Side-chain requirements of a minibinder against a DUF192 domain

A site rich in aromatic rings poses a problem of fit: a binder must cover broad, rigid side chains without crowding them, while leaving nearby polar groups with hydrogen-bond partners. The site studied here, on a DUF192 domain-containing protein from Chloroflexota, was of this kind, and lay largely in loops. The binder was a 63-residue miniprotein. All structures were generated by modelling, and all effects on binding were predicted from them rather than measured.

The target sequence was: MNSYVHTLPPLHLLIILPSVMERKQIIHVESSETLIPQARWCDGFASRLRGFTFRRQLRPDDGLVLVEKSDSKMSTSIHMFFVFFDLGVIWVNDAGEVVGTALAKPWRPSYAPPEPARYVIEGHPSILEKVKAGDHIRFAAPVAAG

The starting design was: PPFPGNLTPEERKIVRAFFMLMAVLARRMIKRLKERGSPGDLKKAKEYEEALKSIEKIIRELQ

Computed backbone of the complex, before any changes:
């Protein structure tokens, strides 16, 4: 196994190594529902850059979290270039509060949070059904997809 | 801008290269869609042309 902790991976490795990433369960506190059982925890430059680009399809339990160091509007804005499916997007600040949501459409240039956020949850559009601004998100150890 | 303003010079070069690759791939996809020429293909081609303009702007901003 080659280490890439000292260098940024080549672009082709961004496409072929998602399985080595840390994963988290994403929980909507108010409903006690698991939104995403094994979300990719994208806290590095390469994983954040990749996101869902170049994926052929999105399964109902697929998801990821883009993780920033602190609350920001600019750092948690996203693009949809080379994303071929709708994404449910949930912006969460450092305190765990949902500051906004969006249904992001393929190939659109930008979606930004209405308030500073630290985490961007991306998953199947159905994750938006019970989530609204002011709600809370908790991250926990991953669970098996049912 | 779609990316954080705290990119290192090396990260900036990598992000710019990633967007340059996207522009190349988008141009190829647009060409193929126009060659196929169905109403659905032409609609997608227009959408991808608009996205390409945004990608090219981002590339310029990252120089």
């Amino acid at each position: 196994m080659n280490s890439y902790v000292h260098t940024l991976p080549p672009l082709h490795l961004l496409i072929i190594l998602p399985s080595v990433m840390e994963r988290k369960q994403i929980i909507h506190v108010e409903s006690s529902e698991t939104l995403i059982p094994q979300a990719r925890w994208c806290d590095g430059f390469a994983s954040r850059l990749r996101g869902f680009t170049f994926r052929r399809q999105l399964r109902p339990d697929d998801g990821l979290v883009l993780v920033e160091k602190s609350d920001s509007k600019m750092s948690t804005s996203i693009h949809m270039f080379f994303v071929f499916f709708d994404l449910g997007v949930i912006w969460v600040n450092d305190a765990g509060e949902v500051v906004g949501t969006a249904l992001a459409k393929p190939w659109r240039p930008s979606y930004a949070p209405p308030e500073p956020a630290r985490y961007v949850i991306e998953g199947h559009p159905s994750i938006l059904e019970k989530v609204k601004a002011g709600d809370h998100i908790r991250f926990a150890a991953p669970v098996a997809a049912g | 801008p779609p990316f954080p303003g705290n990119l290192t010079p090396e990260e900036r070069k990598i992000v710019r290269a990633f967007f340059m690759l996207m522009a190349v791939l988008a141009r190829r996809m647009i060409k193929r869609l126009k060659e196929r020429g169905s109403p659905g293909d032409l609609k997608k081609a227009k959408e991808y042309e608009e996205a390409l303009k945004s990608i090219e702007k981002i590339i310029r901003e990252l120089q």

The binder met the target with an N-terminal loop and two helices. In the loop, F3 rested against target H79. Along the first helix, E11, I14 and V15 gathered around target F45, F18 met target L49 and F54, and F19 met target F81, while M22, L25, A26 and M29 covered target F82. From the second helix, Y48 and A51 touched target W107, and A51, S54 and I55 touched target F81. Each mutant was made from the best design so far and compared with it.

Predicted binding after F3M, in the binder's loop, was better than that of the starting design. The phenylalanine had touched only target H79, whereas the methionine also reached S77 and I78, and its backbone hydrogen-bonded to that of S77. A flexible side chain probably let the loop settle closer to the target. The edit was kept.

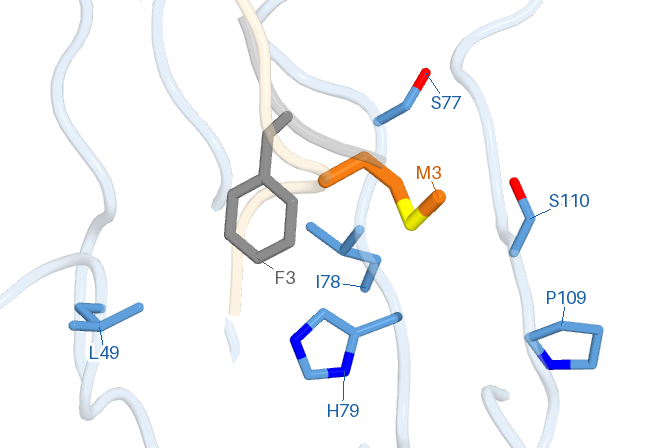
F3M beside target S77, I78 and H79, with the old side chain in gray, the new one in orange and target residues in blue. Only one of the repeated predictions is pictured each time, with dashes for its possible hydrogen bonds; the description keeps to bonds found in a majority of the models.

The F18Y mutant, altered in the first helix, showed better computed binding. The ring stayed against target L49 and F54, and the added hydroxyl formed a hydrogen bond to target T53. Tyrosine seemingly supplied a polar partner at no cost in hydrophobic cover, and it was carried forward.

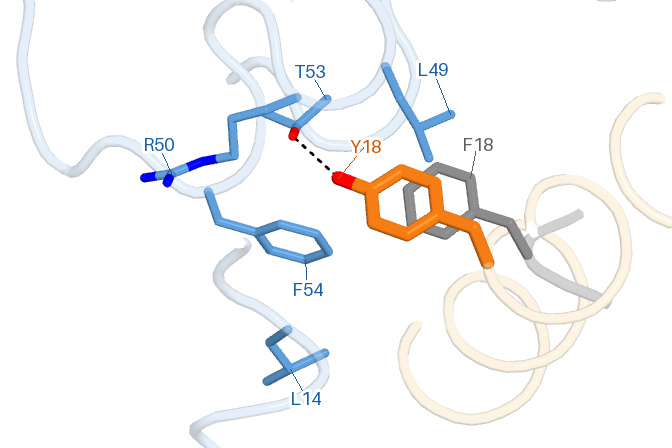
F18Y among target L49, T53 and F54.

M3P+E11Q was predicted to render the binder less potent at binding the target. Proline still touched target S77 and I78 but lost H79 and the backbone bond to S77, while Q11 in the first helix remained on target F45. Binder M22 gained contact with target T53 and F54. Proline's lack of an amide hydrogen offered a plausible explanation, although this mutant alone could not separate the edits. Neither was kept.

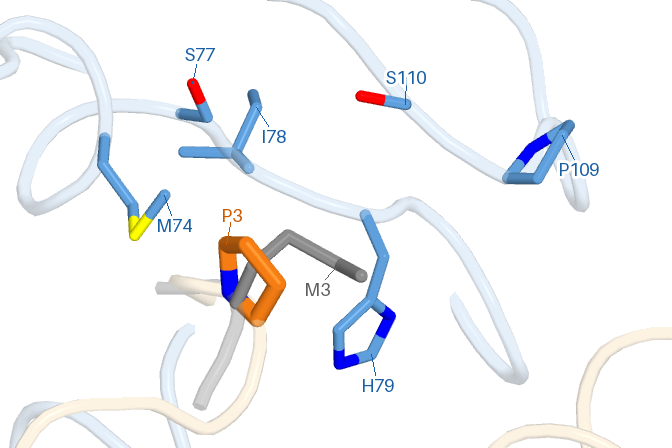
M3P near target S77, I78 and H79.

Introduced alone, E11Q was a neutral change for modelled binding. Glutamate and glutamine both lay against target F45, so the charge appeared unimportant, which pointed to M3P as the source of the preceding loss. E11 was retained.

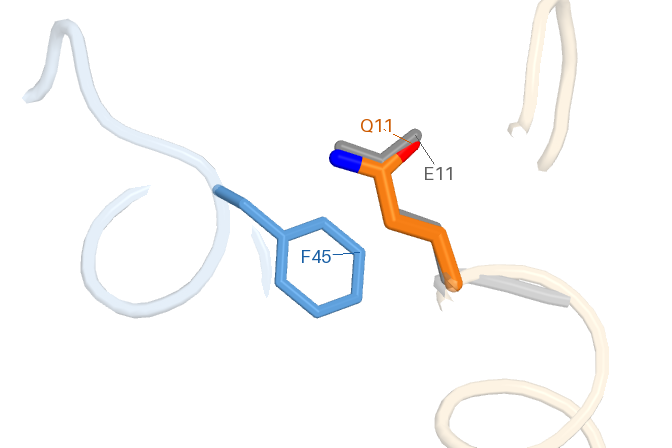
E11Q next to target F45.

Expected binding after the loop edit P2S was about the same. Proline had rested on target R48 and L66; serine instead made a backbone-to-backbone hydrogen bond with target R48, and binder P1 gained target R50 and G51. The gains and losses may have cancelled, and P2 stayed.

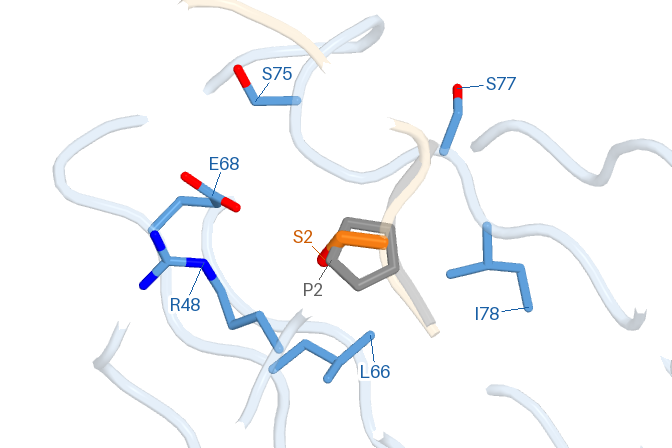
P2S with target R48, L66 and their neighbours.

In the second helix, Y48F impaired predicted binding. Either ring touched target W107, but with the hydroxyl gone, binder A26 lost target F82 and W107, and binder M29 lost target F84. The polar tip may have influenced how the adjacent helix sat. The edit was discarded.

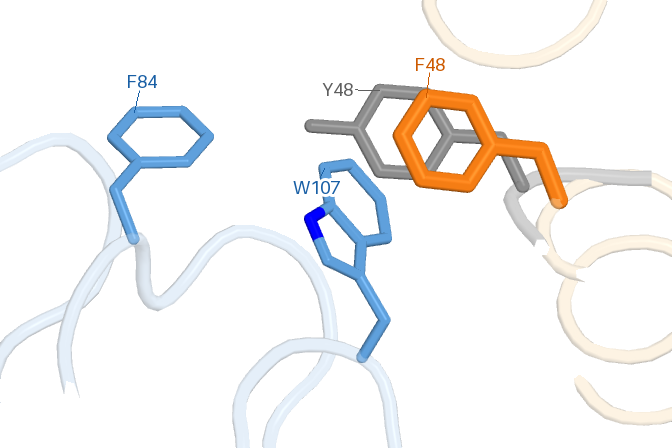
Y48F beside target F84 and W107.

Computed binding after Y48R was better than that of the best design so far. Arginine kept the contact with target W107, which binder E47 now also reached, although binder A26 lost it. Arginine can lay its cationic end over an indole ring, and a preference for a polar or charged tip would fit the order of arginine, tyrosine and phenylalanine. Y48R joined F3M and F18Y.

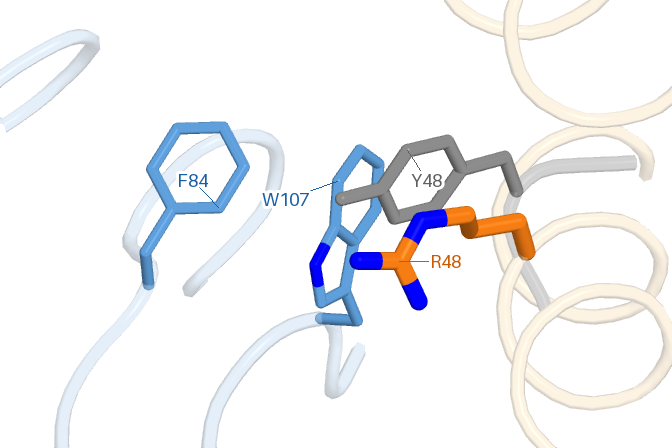
Y48R beside target F84 and W107.

The D41S+R48Y mutant, with both edits in the binder's second helix, showed poorer predicted binding. Position 41 had no lasting contact with the target in either form. Restoring tyrosine returned binder A26 to target W107 and withdrew binder E47 from it. The reversal probably accounted for the loss, though D41S was not tested alone, and the pair was dropped.

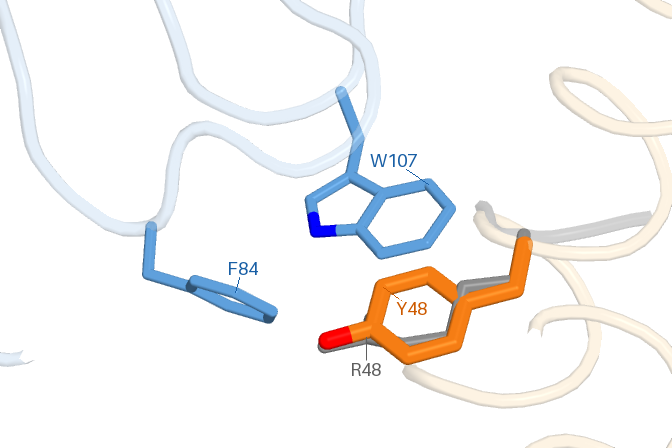
The binder edit R48Y beside target F84 and W107.

I14Y, in the first helix, left the binder about equally potent in the predictions. Isoleucine had touched target L8 and F45. Tyrosine added target P9, L11, L14 and L49, with a hydrogen bond to the P9 backbone, and binder Y18 also reached target L14. The contacts did not explain why this wider footprint brought no benefit. I14 was retained.

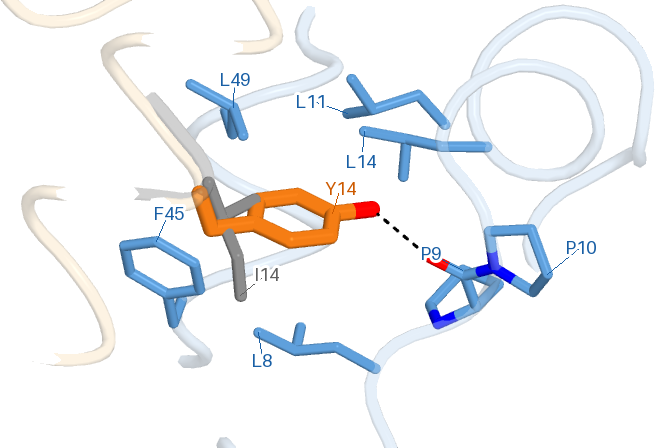
I14Y among target L8, P9, L11, L14, F45 and L49.

Introduced into the second helix, A51S was a setback for modelled binding. Alanine had fitted against target F81 and W107; serine kept F81 but exchanged packing against W107 for a hydrogen bond to its backbone. Binder E47 lost target W107 and binder M29 lost target F84, although binder F19 gained target H79. The new bond perhaps failed to repay the cost of placing a hydroxyl between aromatic residues, and A51 stayed.

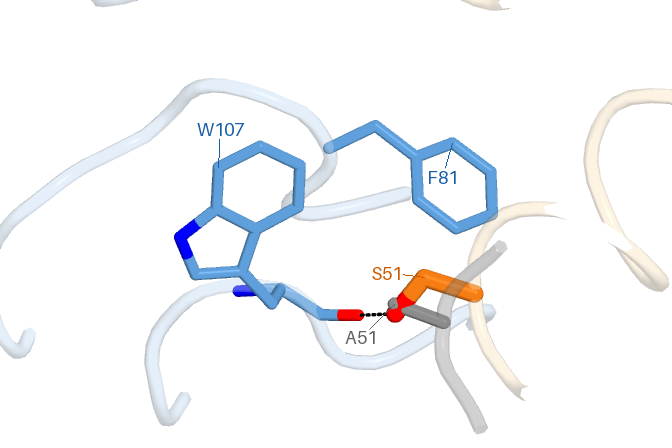
A51S with target F81 and W107.

Predicted binding after P1M, at the binder's N-terminus, was far weaker. Both residues touched target L49, T53 and H79, and both made a backbone hydrogen bond with H79, so the contacts gave no explanation. Proline's compact, rigid ring may have mattered, and it was retained.

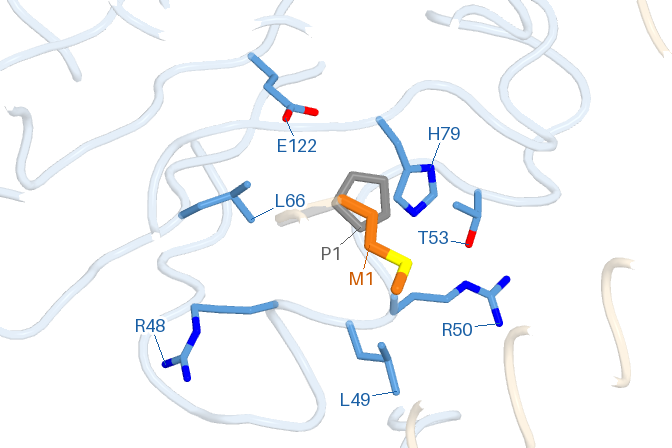
P1M surrounded by target R48, L49, T53 and H79.

In the first helix, L21F had no appreciable effect on computed binding. Leucine had only grazed target I15, and phenylalanine only grazed target F54, suggesting a peripheral position. Elsewhere, binder N6 gained a hydrogen bond to target S75 and binder I14 lost target L8. The edit was not adopted.

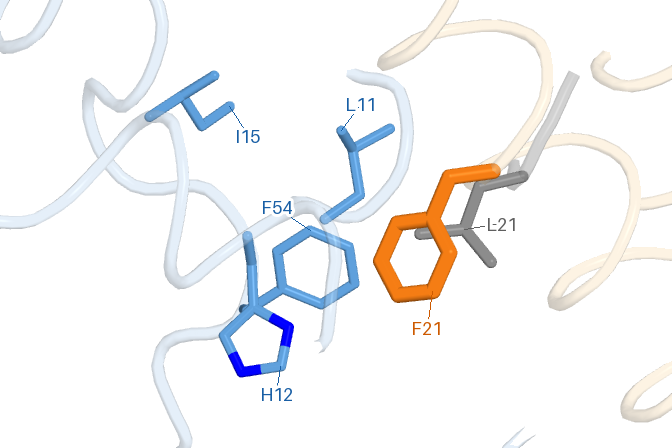
L21F near target I15 and F54.

Expected binding after A51Q was far worse than that of the best design so far. Glutamine touched target W107 but no longer F81. As with serine, binder E47 lost target W107, binder M29 lost target F84 and binder F19 gained target H79; binder I14 also lost target L8. Together, the two replacements suggested a space suited to a small, nonpolar side chain, and alanine remained.

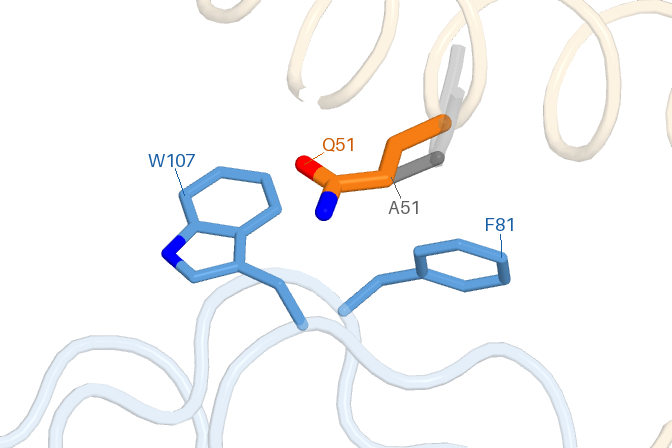
A51Q with target F81 and W107.

The V15L mutant, altered in the first helix, showed much poorer predicted binding. Valine had touched target F45, whereas leucine lay against L49. Binder Y18 lost target F54 and its hydrogen bond to T53, bonding instead to the target L49 backbone. New contacts from binder F19 to target H79 and binder M22 to target F81 did not compensate. The extra bulk probably shifted the helix, and the edit was rejected.

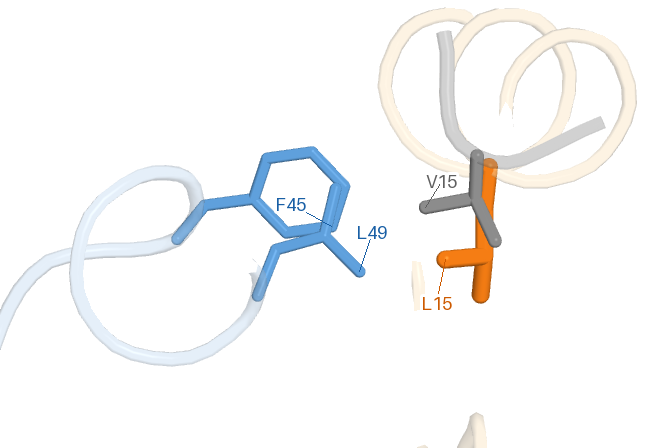
V15L facing target F45 and L49.

A26L, further along that helix, left the binder about equally potent as modelled. Leucine kept target F82 and reached W107, but binder Y18 lost target F54 and binder M29 lost target F84. The larger residue appeared merely to redistribute contact, and A26 stayed.

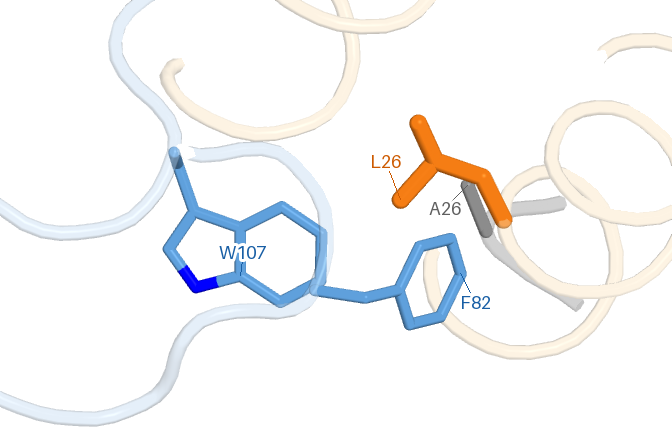
A26L against target F82 and W107.

Introduced a turn further on, M29I was a neutral change for predicted binding. Isoleucine preserved methionine's contacts with target F82 and W107 but not F84, and binder E47 lost target W107. Neither lost contact therefore seemed essential, which cautioned against blaming them alone for the results at position 51. M29 was retained.

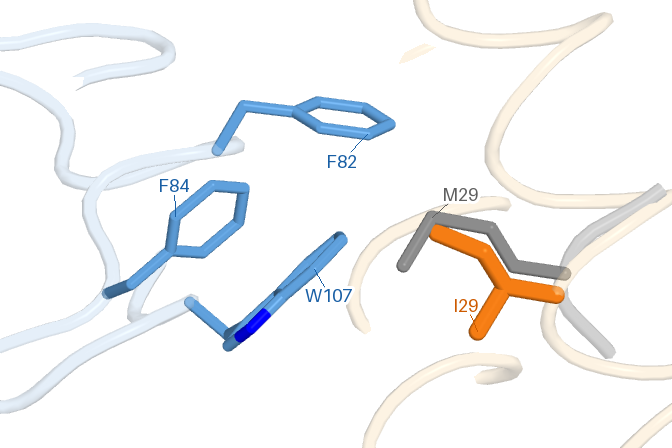
M29I among target F82, F84 and W107.

Computed binding after the loop edit P2I was essentially the same. Isoleucine kept proline's contacts with target R48 and L66, added T76, and made a backbone hydrogen bond with target R48. Binder P1 gained target R50 and G51, and binder V15 gained target L49. As with serine, the position appeared tolerant, and the edit was not carried forward.

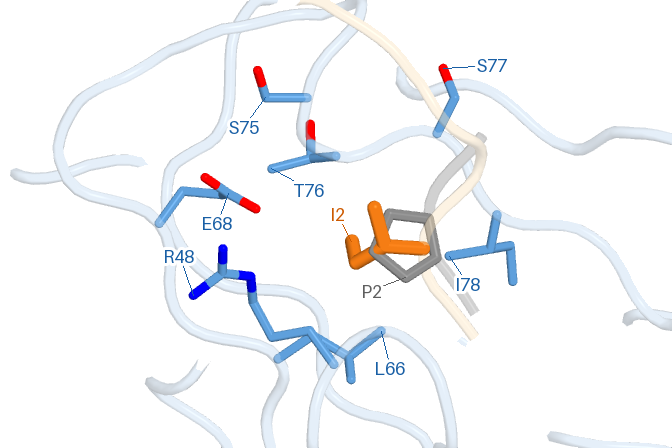
P2I with target R48, L66 and T76.

In the first helix, A17W had no clear effect on predicted binding. Alanine had brushed target L11, while tryptophan found no stable partner, and binder I14 lost target L8. The large ring presumably lay outside the interface. A17 was retained.

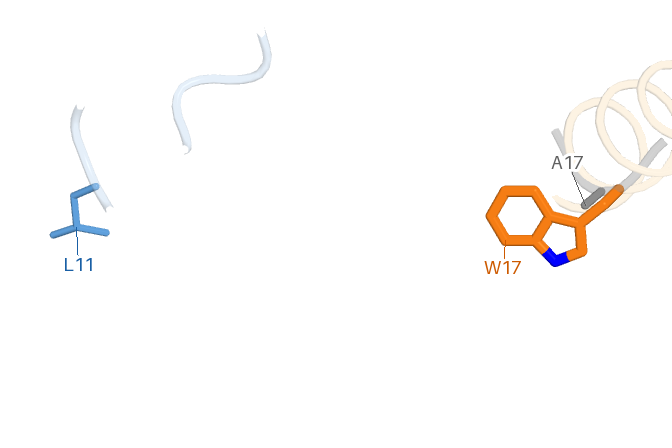
A17W near target L11.

Predicted binding after G5V+V15A was better than that of the best design so far. In the loop, V5 reached target M74, where glycine had made no lasting contact. In the first helix, valine's contact with target F45 gave way to alanine's light touch on F45 and L49. Binder N6 gained a hydrogen bond to target S75, binder L7 met target F45 and binder F19 met target H79, while binder M29 lost target F84. A smaller residue at position 15 may have made room for the loop, consistent with the penalty for leucine, but neither edit was isolated. Both were kept.

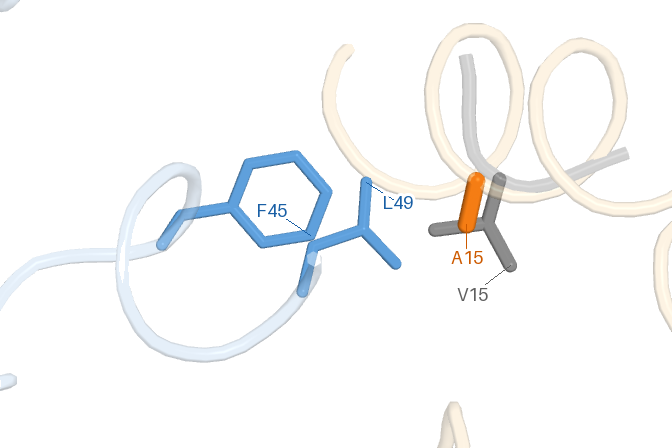
V15A facing target F45 and L49.

This mutant was the best design overall. It carried F3M+G5V+V15A+F18Y+Y48R, was predicted to bind far better than the starting design, and had a confidently modelled interface.

Its sequence was: PPMPVNLTPEERKIARAYFMLMAVLARRMIKRLKERGSPGDLKKAKEREEALKSIEKIIRELQ

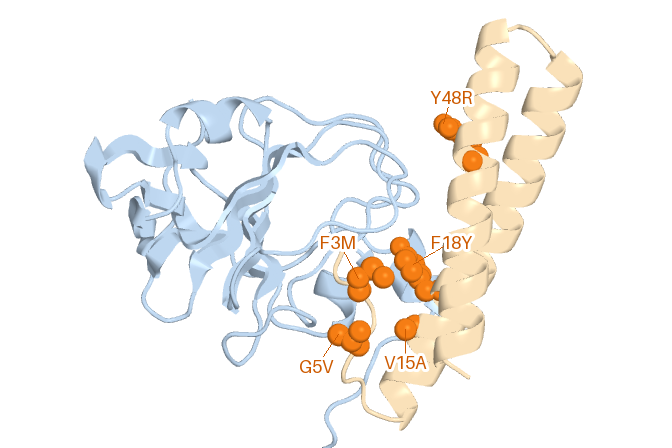
The whole final complex, with the target in pale blue, the binder in pale orange and side chains that differ from the start as orange spheres.

Taken together, the predictions favored a binder that combined hydrophobic cover of the target's aromatic residues with a loop hydrogen-bonded to the backbone of target S77 and H79. In that loop they preferred proline at position 1 and a flexible methionine at position 3, while position 2 accepted varied side chains. On the first helix they favored tyrosine at position 18, its ring against target L49 and F54 and its hydroxyl bonded to T53. Valine at 5 and alanine at 15 were favored as a pair. Binder F19, M22, L25 and I55 supplied hydrophobic cover for target F81 and F82, although they were never varied. On the second helix, the predictions favored arginine at position 48 against target W107 and a small, nonpolar alanine at 51 against target F81.

They disfavored methionine at binder position 1, leucine at 15 and glutamine at 51 most strongly, and also serine at 51, phenylalanine at 48 and, by inference, proline at 3. Larger side chains at 14, 17, 21 and 26 brought no predicted gain. For this target, the predictions favored matching the size and polarity of each side chain to its place over simply adding contacts.